Side-chain edits in a minibinder against a bacterial DUF6883 protein

The target was a bacterial protein containing a DUF6883 domain, and the sequence used may represent only one domain of it. Its site combined a helical face, including Ala30, Lys31, Lys33, Phe34 and Gln37, with neighboring strands and loops.

Target sequence: MTIPGAERAVIDVAKVRDYVLSPDHRVGSAKAKFFAQLGFEQQDWAIPRDEMKRFVMAEARLGEATRCGQKYVVAGPRHGPSGRSAPVIVVWIILNGEDVPRFVTAYPGAKL

The starting binder had 63 residues and met the site mainly through its second and third helices.

Starting binder sequence: SLEEELEILKKLVENGQPKEALKQAEKIARMMSREAKSPEEFAALSEEWREVSEAYDEVEAMQ

The two are predicted to dock like this:
């Protein structure tokens, strides 16, 4: 299935630049090390942000239904600027009362 | 162990202790960062990544 409204997906810059790509974030820095191995650097945060905007339109799996909204999971190999690739899971949510997916998080993983 | 630390994190979230859960999530992220040196090693921890990520998202929702 594709995520409803995927072409209008919203990505909060702070979640990309200041969390998953931030080497100084208390929780996200481990993810930043992984993405850096693929060549995704914090100063170039717009590159993976724009890639995720395309990736959100790929085949998705239904995730957890939460009190705040419905999650969706997109998984697949991501090819970084370094020429390396790795399996990545990206989680999206459509909040109750809205009709577009919002970026929640990304992490290394092969599970679909 | 990483498994034990993840169980502690899960309980902190369930108990509604967001500040403690955030500190625990930071500890676990550091442990995972030390263990994995390659994209393949990071991907081998995918279940642990899912658990930490879900806990962090829940903690943010509490605040």
């Amino acid at each position: 299935m594709t995520i409803p409204g995927a072409e209008r997906a919203v990505i909060d810059v702070a979640k990309v630049r200041d969390y998953v790509l931030s080497p100084d974030h208390r929780v996200g820095s481990a993810k930043a090390k992984f993405f850096a191995q693929l060549g995704f650097e914090q100063q170039d945060w717009a590159i993976p942000r724009d890639e995720m905007k395309r990736f959100v339109m790929a085949e998705a799996r239904l995730g957890e239904a939460t009190r705040c909204g419905q999650k969706y999971v997109v998984a697949g190999p991501r090819h970084g600027p370094s020429g390396r690739s790795a399996p990545v899971i990206v989680v999206w949510i459509i909040l109750n009362g809205e009709d577009v997916p919002r970026f929640v998080t990304a992490y290394p993983g092969a599970k679909l | 162990s990483l498994e034990e630390e993840l169980e502690i994190l899960k309980k902190l979230v369930e108990n509604g202790q967001p500040k403690e859960a955030l500190k625990q999530a930071e500890k676990i992220a550091r442990m995972m960062s030390r263990e994995a040196k390659s994209p393949e090693e990071f991907a081998a921890l995918s279940e642990e990544w899912r658990e930490v990520s879900e806990a962090y998202d829940e903690v943010e929702a509490m605040q």

All structures and outcomes here were computed rather than measured, each effect on binding being judged from a predicted model of the interface. Every variant was made from the running best and compared with it.

1. Changing Trp49 to Tyr and Tyr56 to Phe, both in the binder's third helix, gave a far poorer predicted binder. Trp49 had rested against the target's Ala30, Lys31, Tyr107 and Pro108, while Tyr56 had contacted Tyr19, His25 and Val27 and hydrogen-bonded to His25. The variant could not be placed reliably on the target. Phe lacks the hydroxyl for that bond, but either edit could have been responsible, and neither was kept.

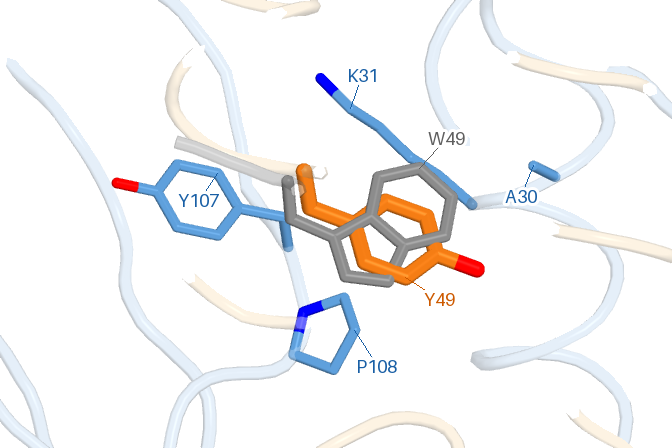
Trp49 to Tyr beside target Ala30, Lys31, Tyr107 and Pro108, with the old side chain gray, the new one orange and target residues blue. Dashes in these pictures mark polar contacts in a single prediction; a bond that most other predictions lack is treated as absent in the text.

2. The edit Asp57 to Phe, in the third helix, was predicted to be neutral. A salt bridge to the target's Lys71 gave way to nonpolar contact with Lys71 and Val104, and binder Ser46 gained a hydrogen bond to the backbone of target Ala110. The new contacts may have roughly repaid the lost charge pair. Asp57 stayed.

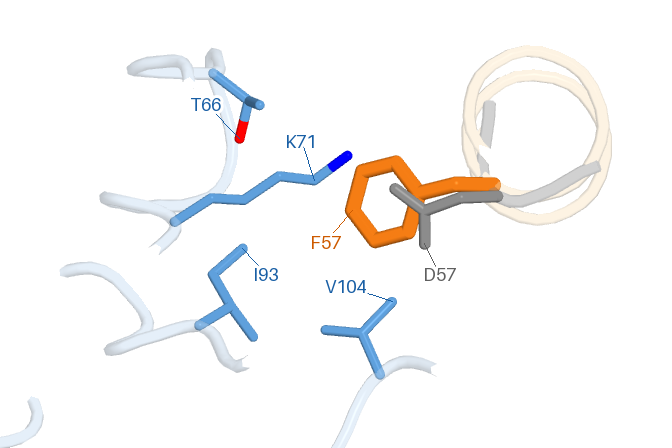
Asp57 to Phe with target Thr66, Lys71, Ile93 and Val104.

3. Together, Ser46 to Ala and Tyr56 to Lys were predicted to destabilize the complex. In the third helix, Ser46 had lain against the target's Gly109 and Tyr56 against Tyr19, His25 and Val27, but the variant had no dependable bound position. Losing a ring from that partly aromatic patch was a plausible cause, though the Ser46 edit was not tested separately. Both were discarded.

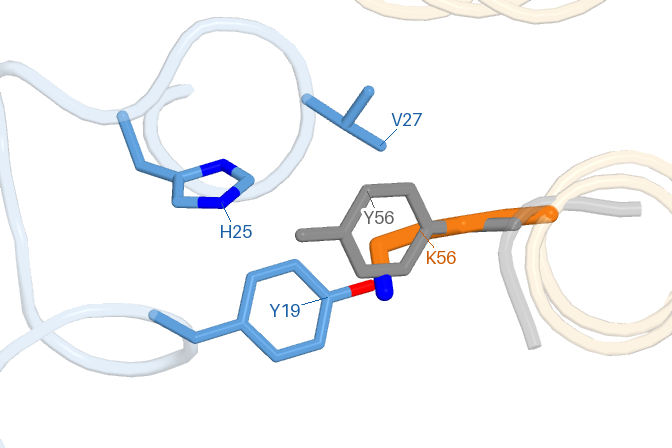
Tyr56 to Lys with target Tyr19, His25 and Val27.

4. Lys10 to Glu in the first helix, with Gln17 to Asn in the following loop, was predicted to be harmless. Neither position made lasting contact with the target before or after, which probably explained why even a charge reversal mattered little. The starting design remained the running best.

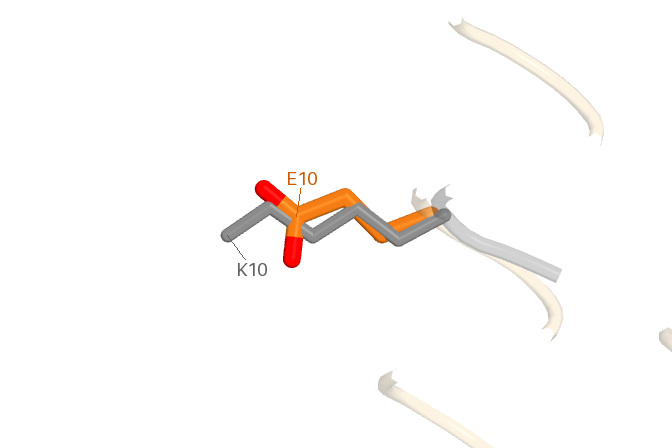
Lys10 to Glu, with no target residue near enough to be drawn.

5. With Ala43 changed to Gln in the third helix, the variant was predicted to bind more weakly. Both side chains touched the target's Pro87, and binder Ser46 added a contact with Ala110, so the contacts did not explain the decline. Ala43 was retained.

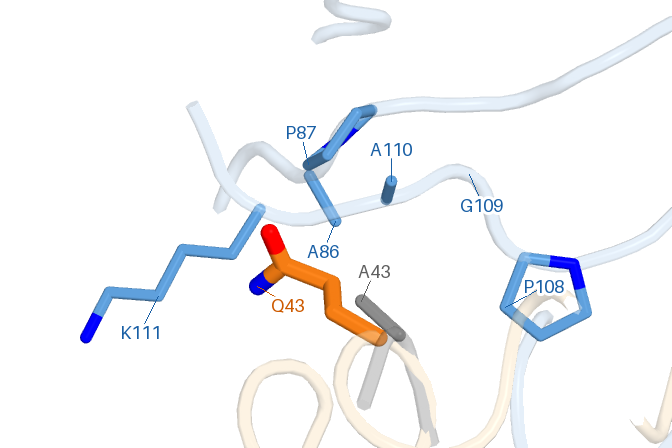
Ala43 to Gln with target Ala86, Pro87 and Pro108 through Lys111.

6. Lys37 to Gln, in the loop before the binder's third helix, left predicted binding about the same. The backbone hydrogen bond to the target's Gln37 persisted, the new residue hydrogen-bonded to target Lys33, and binder Ala36 gained a backbone hydrogen bond to that lysine. These additions brought no clear advantage, and the edit was not adopted here.

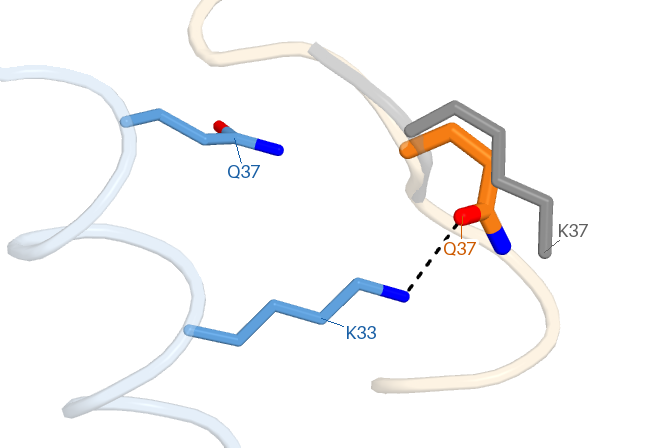
Binder Lys37 to Gln with target Lys33 and Gln37.

7. Ser38 to Thr in the same loop, combined with Trp49 to Phe, gave a far better predicted binder. Residue 38 only grazed the target's Gln37 in either form. Phe49 kept the tryptophan's contacts with Ala30, Lys31, Tyr107 and Pro108. Binder Ser46 gained a hydrogen bond to the backbone of target Pro108, while binder Ser33 lost contact with Ala30. A compact, nonpolar ring may have let the helix settle more favorably, although neither edit was isolated. This variant became the running best.

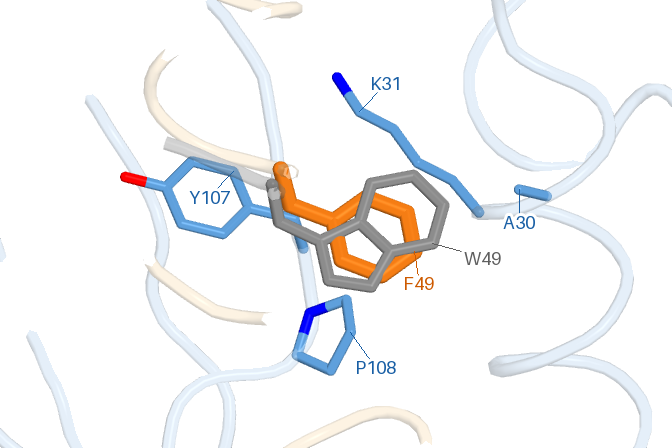
Trp49 to Phe with target Ala30, Lys31, Tyr107 and Pro108.

8. The pairing of Glu26 to Asp and Phe49 to Leu was predicted to be strongly deleterious. Glu26, in the second helix, had formed a salt bridge with the target's Arg26, and Phe49 had occupied the patch between Ala30 and Pro108. No trustworthy complex emerged. Asp has a shorter reach and Leu lacks a flat ring, so either might have fitted poorly. Both edits were dropped.

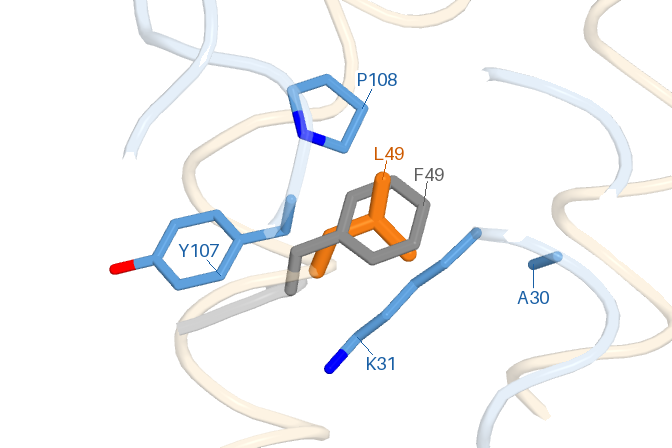
Phe49 to Leu with target Ala30, Lys31, Tyr107 and Pro108.

9. Phe49 to Thr with Glu58 to Lys, both in the third helix, was predicted to be harmful. Thr49 still touched the target's Lys31, Tyr107 and Pro108 but no longer Ala30, and Lys58 lost the salt bridge that glutamate had made with Arg67. Binder Phe42 and Ala43 picked up contacts with target Ala30 and Lys111, respectively. These apparently did not offset the smaller side chain, the reversed charge or both, and the running best stood.

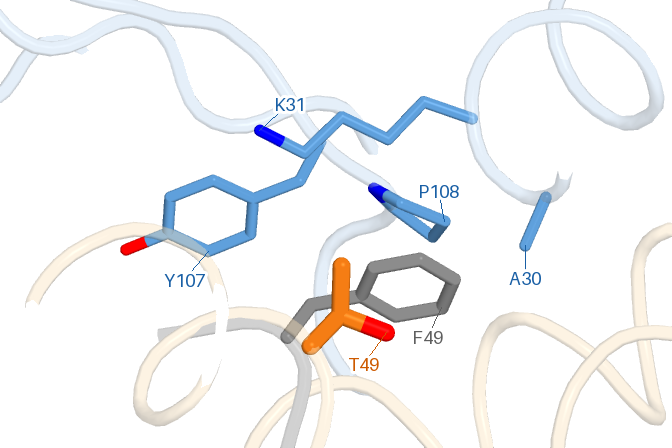
Phe49 to Thr with target Ala30, Lys31, Tyr107 and Pro108.

10. Changing the binder's Ser33 to Asp, in the second helix, produced a poorer predicted binder. A backbone hydrogen bond to the target's Lys33 was replaced by a salt bridge, and binder Phe42 gained contact with Ala30. The contacts offered no clear explanation, though a charged group can cost more to strip of water than its pairing returns. Ser33 stayed.

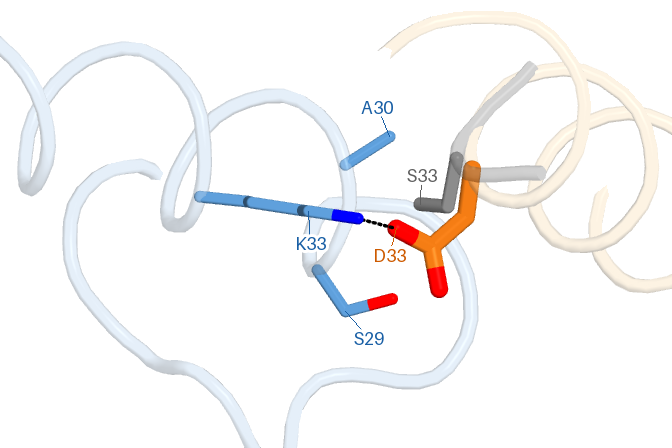
Binder Ser33 to Asp with target Ser29, Ala30 and Lys33.

11. Glu58 to Pro was predicted to destabilize the complex severely and was rejected. Glu58 had paired with the target's Arg67, whereas the variant's placement was uncertain. Proline carries no charge and cannot donate a helical backbone hydrogen bond, so it probably also disturbed the third helix, which bore most of the interface.

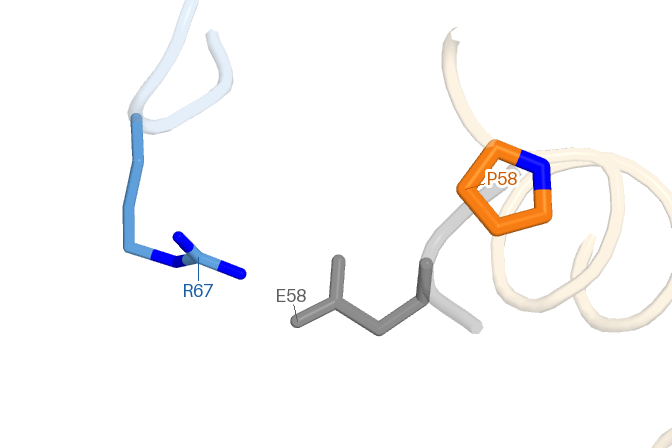
Glu58 to Pro with target Arg67, the variant laid onto the earlier design's pose.

12. A variant carrying Phe42 to Lys and Glu51 to Leu, both in the third helix, was predicted to bind far more weakly. Phe42 had nestled among the target's Lys33, Phe34, Gln37 and Pro108, while Glu51 had no persistent partner. The variant could not be docked with confidence. Replacing a ring with a positive charge beside target Lys33 seemed the likelier cause, though this was not isolated. Neither edit was kept.

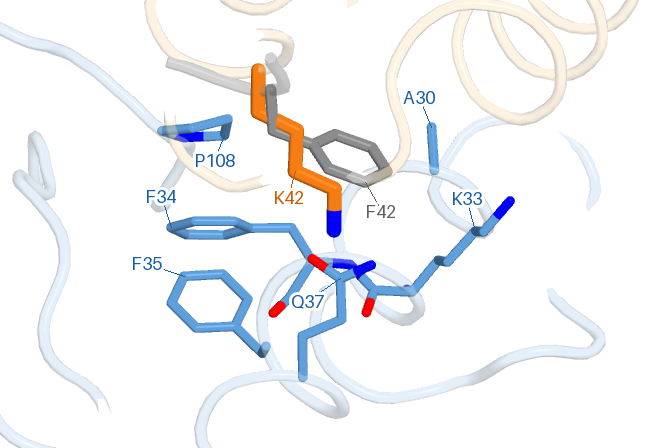
Phe42 to Lys with target Ala30, Lys33, Phe34, Phe35, Gln37 and Pro108, the variant laid onto the earlier design's pose.

13. Ser33 to Tyr together with Phe49 to Tyr was predicted to be very harmful. Binder Ser33 had made a backbone hydrogen bond to target Lys33, Phe49 had contacted Ala30, Lys31, Tyr107 and Pro108, and no reliable arrangement replaced them. A bulky residue 33 may have crowded the target's helix, or the added hydroxyl at 49 may have lacked room. Both variants containing Tyr49 had fared badly, but each carried another edit. The running best was unchanged.

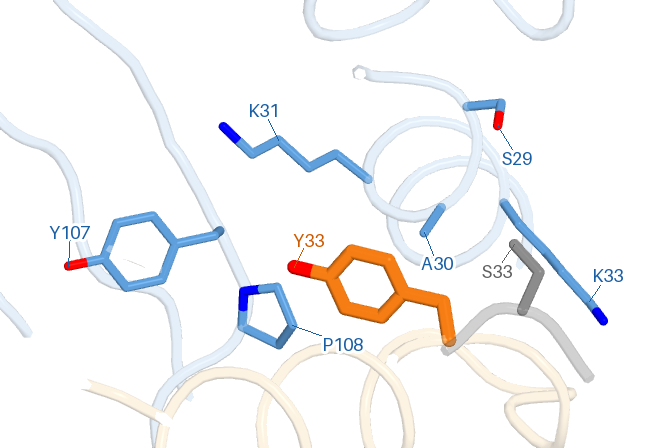
Binder Ser33 to Tyr with target Ser29, Ala30, Lys31, Lys33, Tyr107 and Pro108, the variant laid onto the earlier design's pose.

14. Lys37 to Gln, now made alongside Thr38 and Phe49, was predicted to be beneficial. As in variant 6, the binder's glutamine hydrogen-bonded to target Lys33 and preserved the backbone bond to target Gln37. A neutral hydrogen-bond acceptor plausibly suits a neighboring lysine better than another positive charge does, but the contacts did not reveal why the benefit appeared only in this background. The variant became the running best.

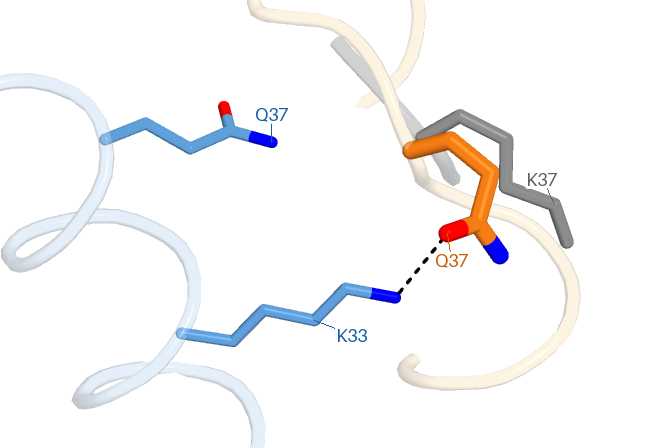
Binder Lys37 to Gln with target Lys33 and Gln37.

15. Pro39 to Ile and Ser53 to Asp, both in the third helix, yielded a poorer predicted binder. Pro39 had only brushed the target's Gln37, whereas Ile39 made a backbone hydrogen bond to it and contacted Gln37, Leu38, Arg84 and Ala86. Ser53 had hydrogen-bonded to target Lys31 and touched Tyr107. Asp53 instead formed a salt bridge with Lys31 and hydrogen bonds to Tyr19 and Thr105, while binder Phe42 lost contact with target Gln37. The cost of enclosing a carboxylate may have outweighed the added bonds. The pair was set aside.

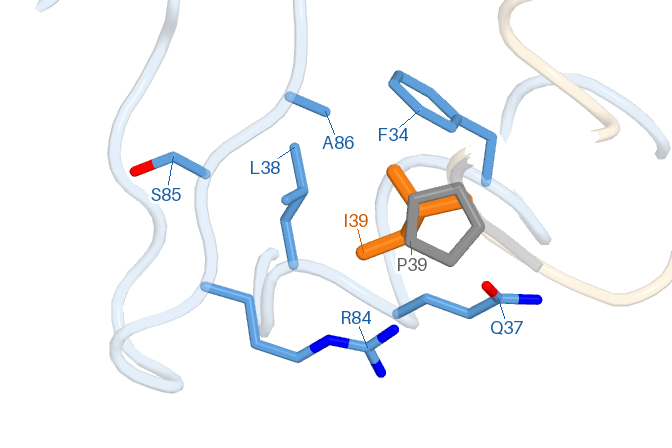
Pro39 to Ile with target Phe34, Gln37, Leu38, Arg84, Ser85 and Ala86.

16. Pro39 to Ile, this time with Phe42 to His, was predicted to bind more tightly. Ile39 reached the target's Arg84 and Ala86. His42 preserved the ring contacts with Lys33, Phe34 and Pro108 and hydrogen-bonded to target Gln37, and a close approach between binder Glu54 and target Glu64, two like charges, disappeared. Histidine seemed suited to this mix of nonpolar and polar neighbors, though the credit could not be divided between the edits. The result also suggested that Asp53 had been the liability in variant 15. Both edits were carried forward.

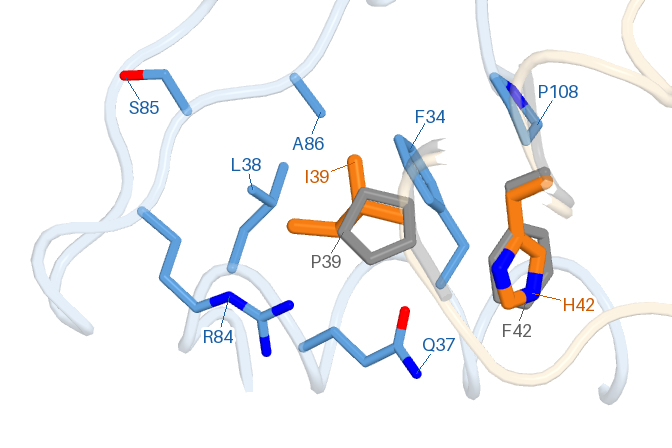
Phe42 to His and Pro39 to Ile with target Phe34, Gln37, Leu38, Arg84, Ser85, Ala86 and Pro108.

Variant 16 was the overall best, a far better predicted binder than the start, with a confidently modelled interface. It carried Lys37 to Gln, Ser38 to Thr, Pro39 to Ile, Phe42 to His and Trp49 to Phe.

Final binder sequence: SLEEELEILKKLVENGQPKEALKQAEKIARMMSREAQTIEEHAALSEEFREVSEAYDEVEAMQ

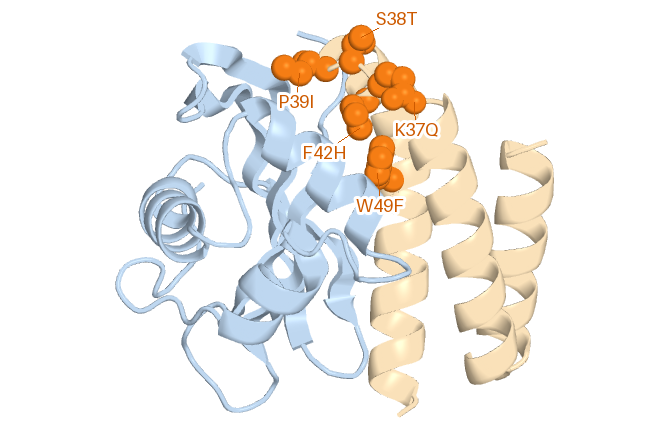
The final complex, with the target pale blue, the binder pale orange and side chains that differ from the start as orange spheres.

Against this target, the predictions favored an interface carried by three rings along the binder's third helix: His42 beside target Phe34 and Gln37, Phe49 against Ala30, Lys31, Tyr107 and Pro108, and Tyr56 at Tyr19, His25 and Val27. Around them, the best design used small residues at binder positions 33, 43, 46 and 53, a neutral amide at 37 and a branched nonpolar side chain at 39. Its acidic Glu26 and Asp57 met target Arg26 and Lys71, although Phe served about equally at 57 in the starting design. The predictions disfavored Asp at 33, Gln at 43 and Pro at 58. Less certainly, because these came in paired edits, they disfavored Lys at 42 or 58, Asp at 26 or 53, Tyr at 33, Ala at 46, Phe or Lys at 56, and Tyr, Leu or Thr at 49.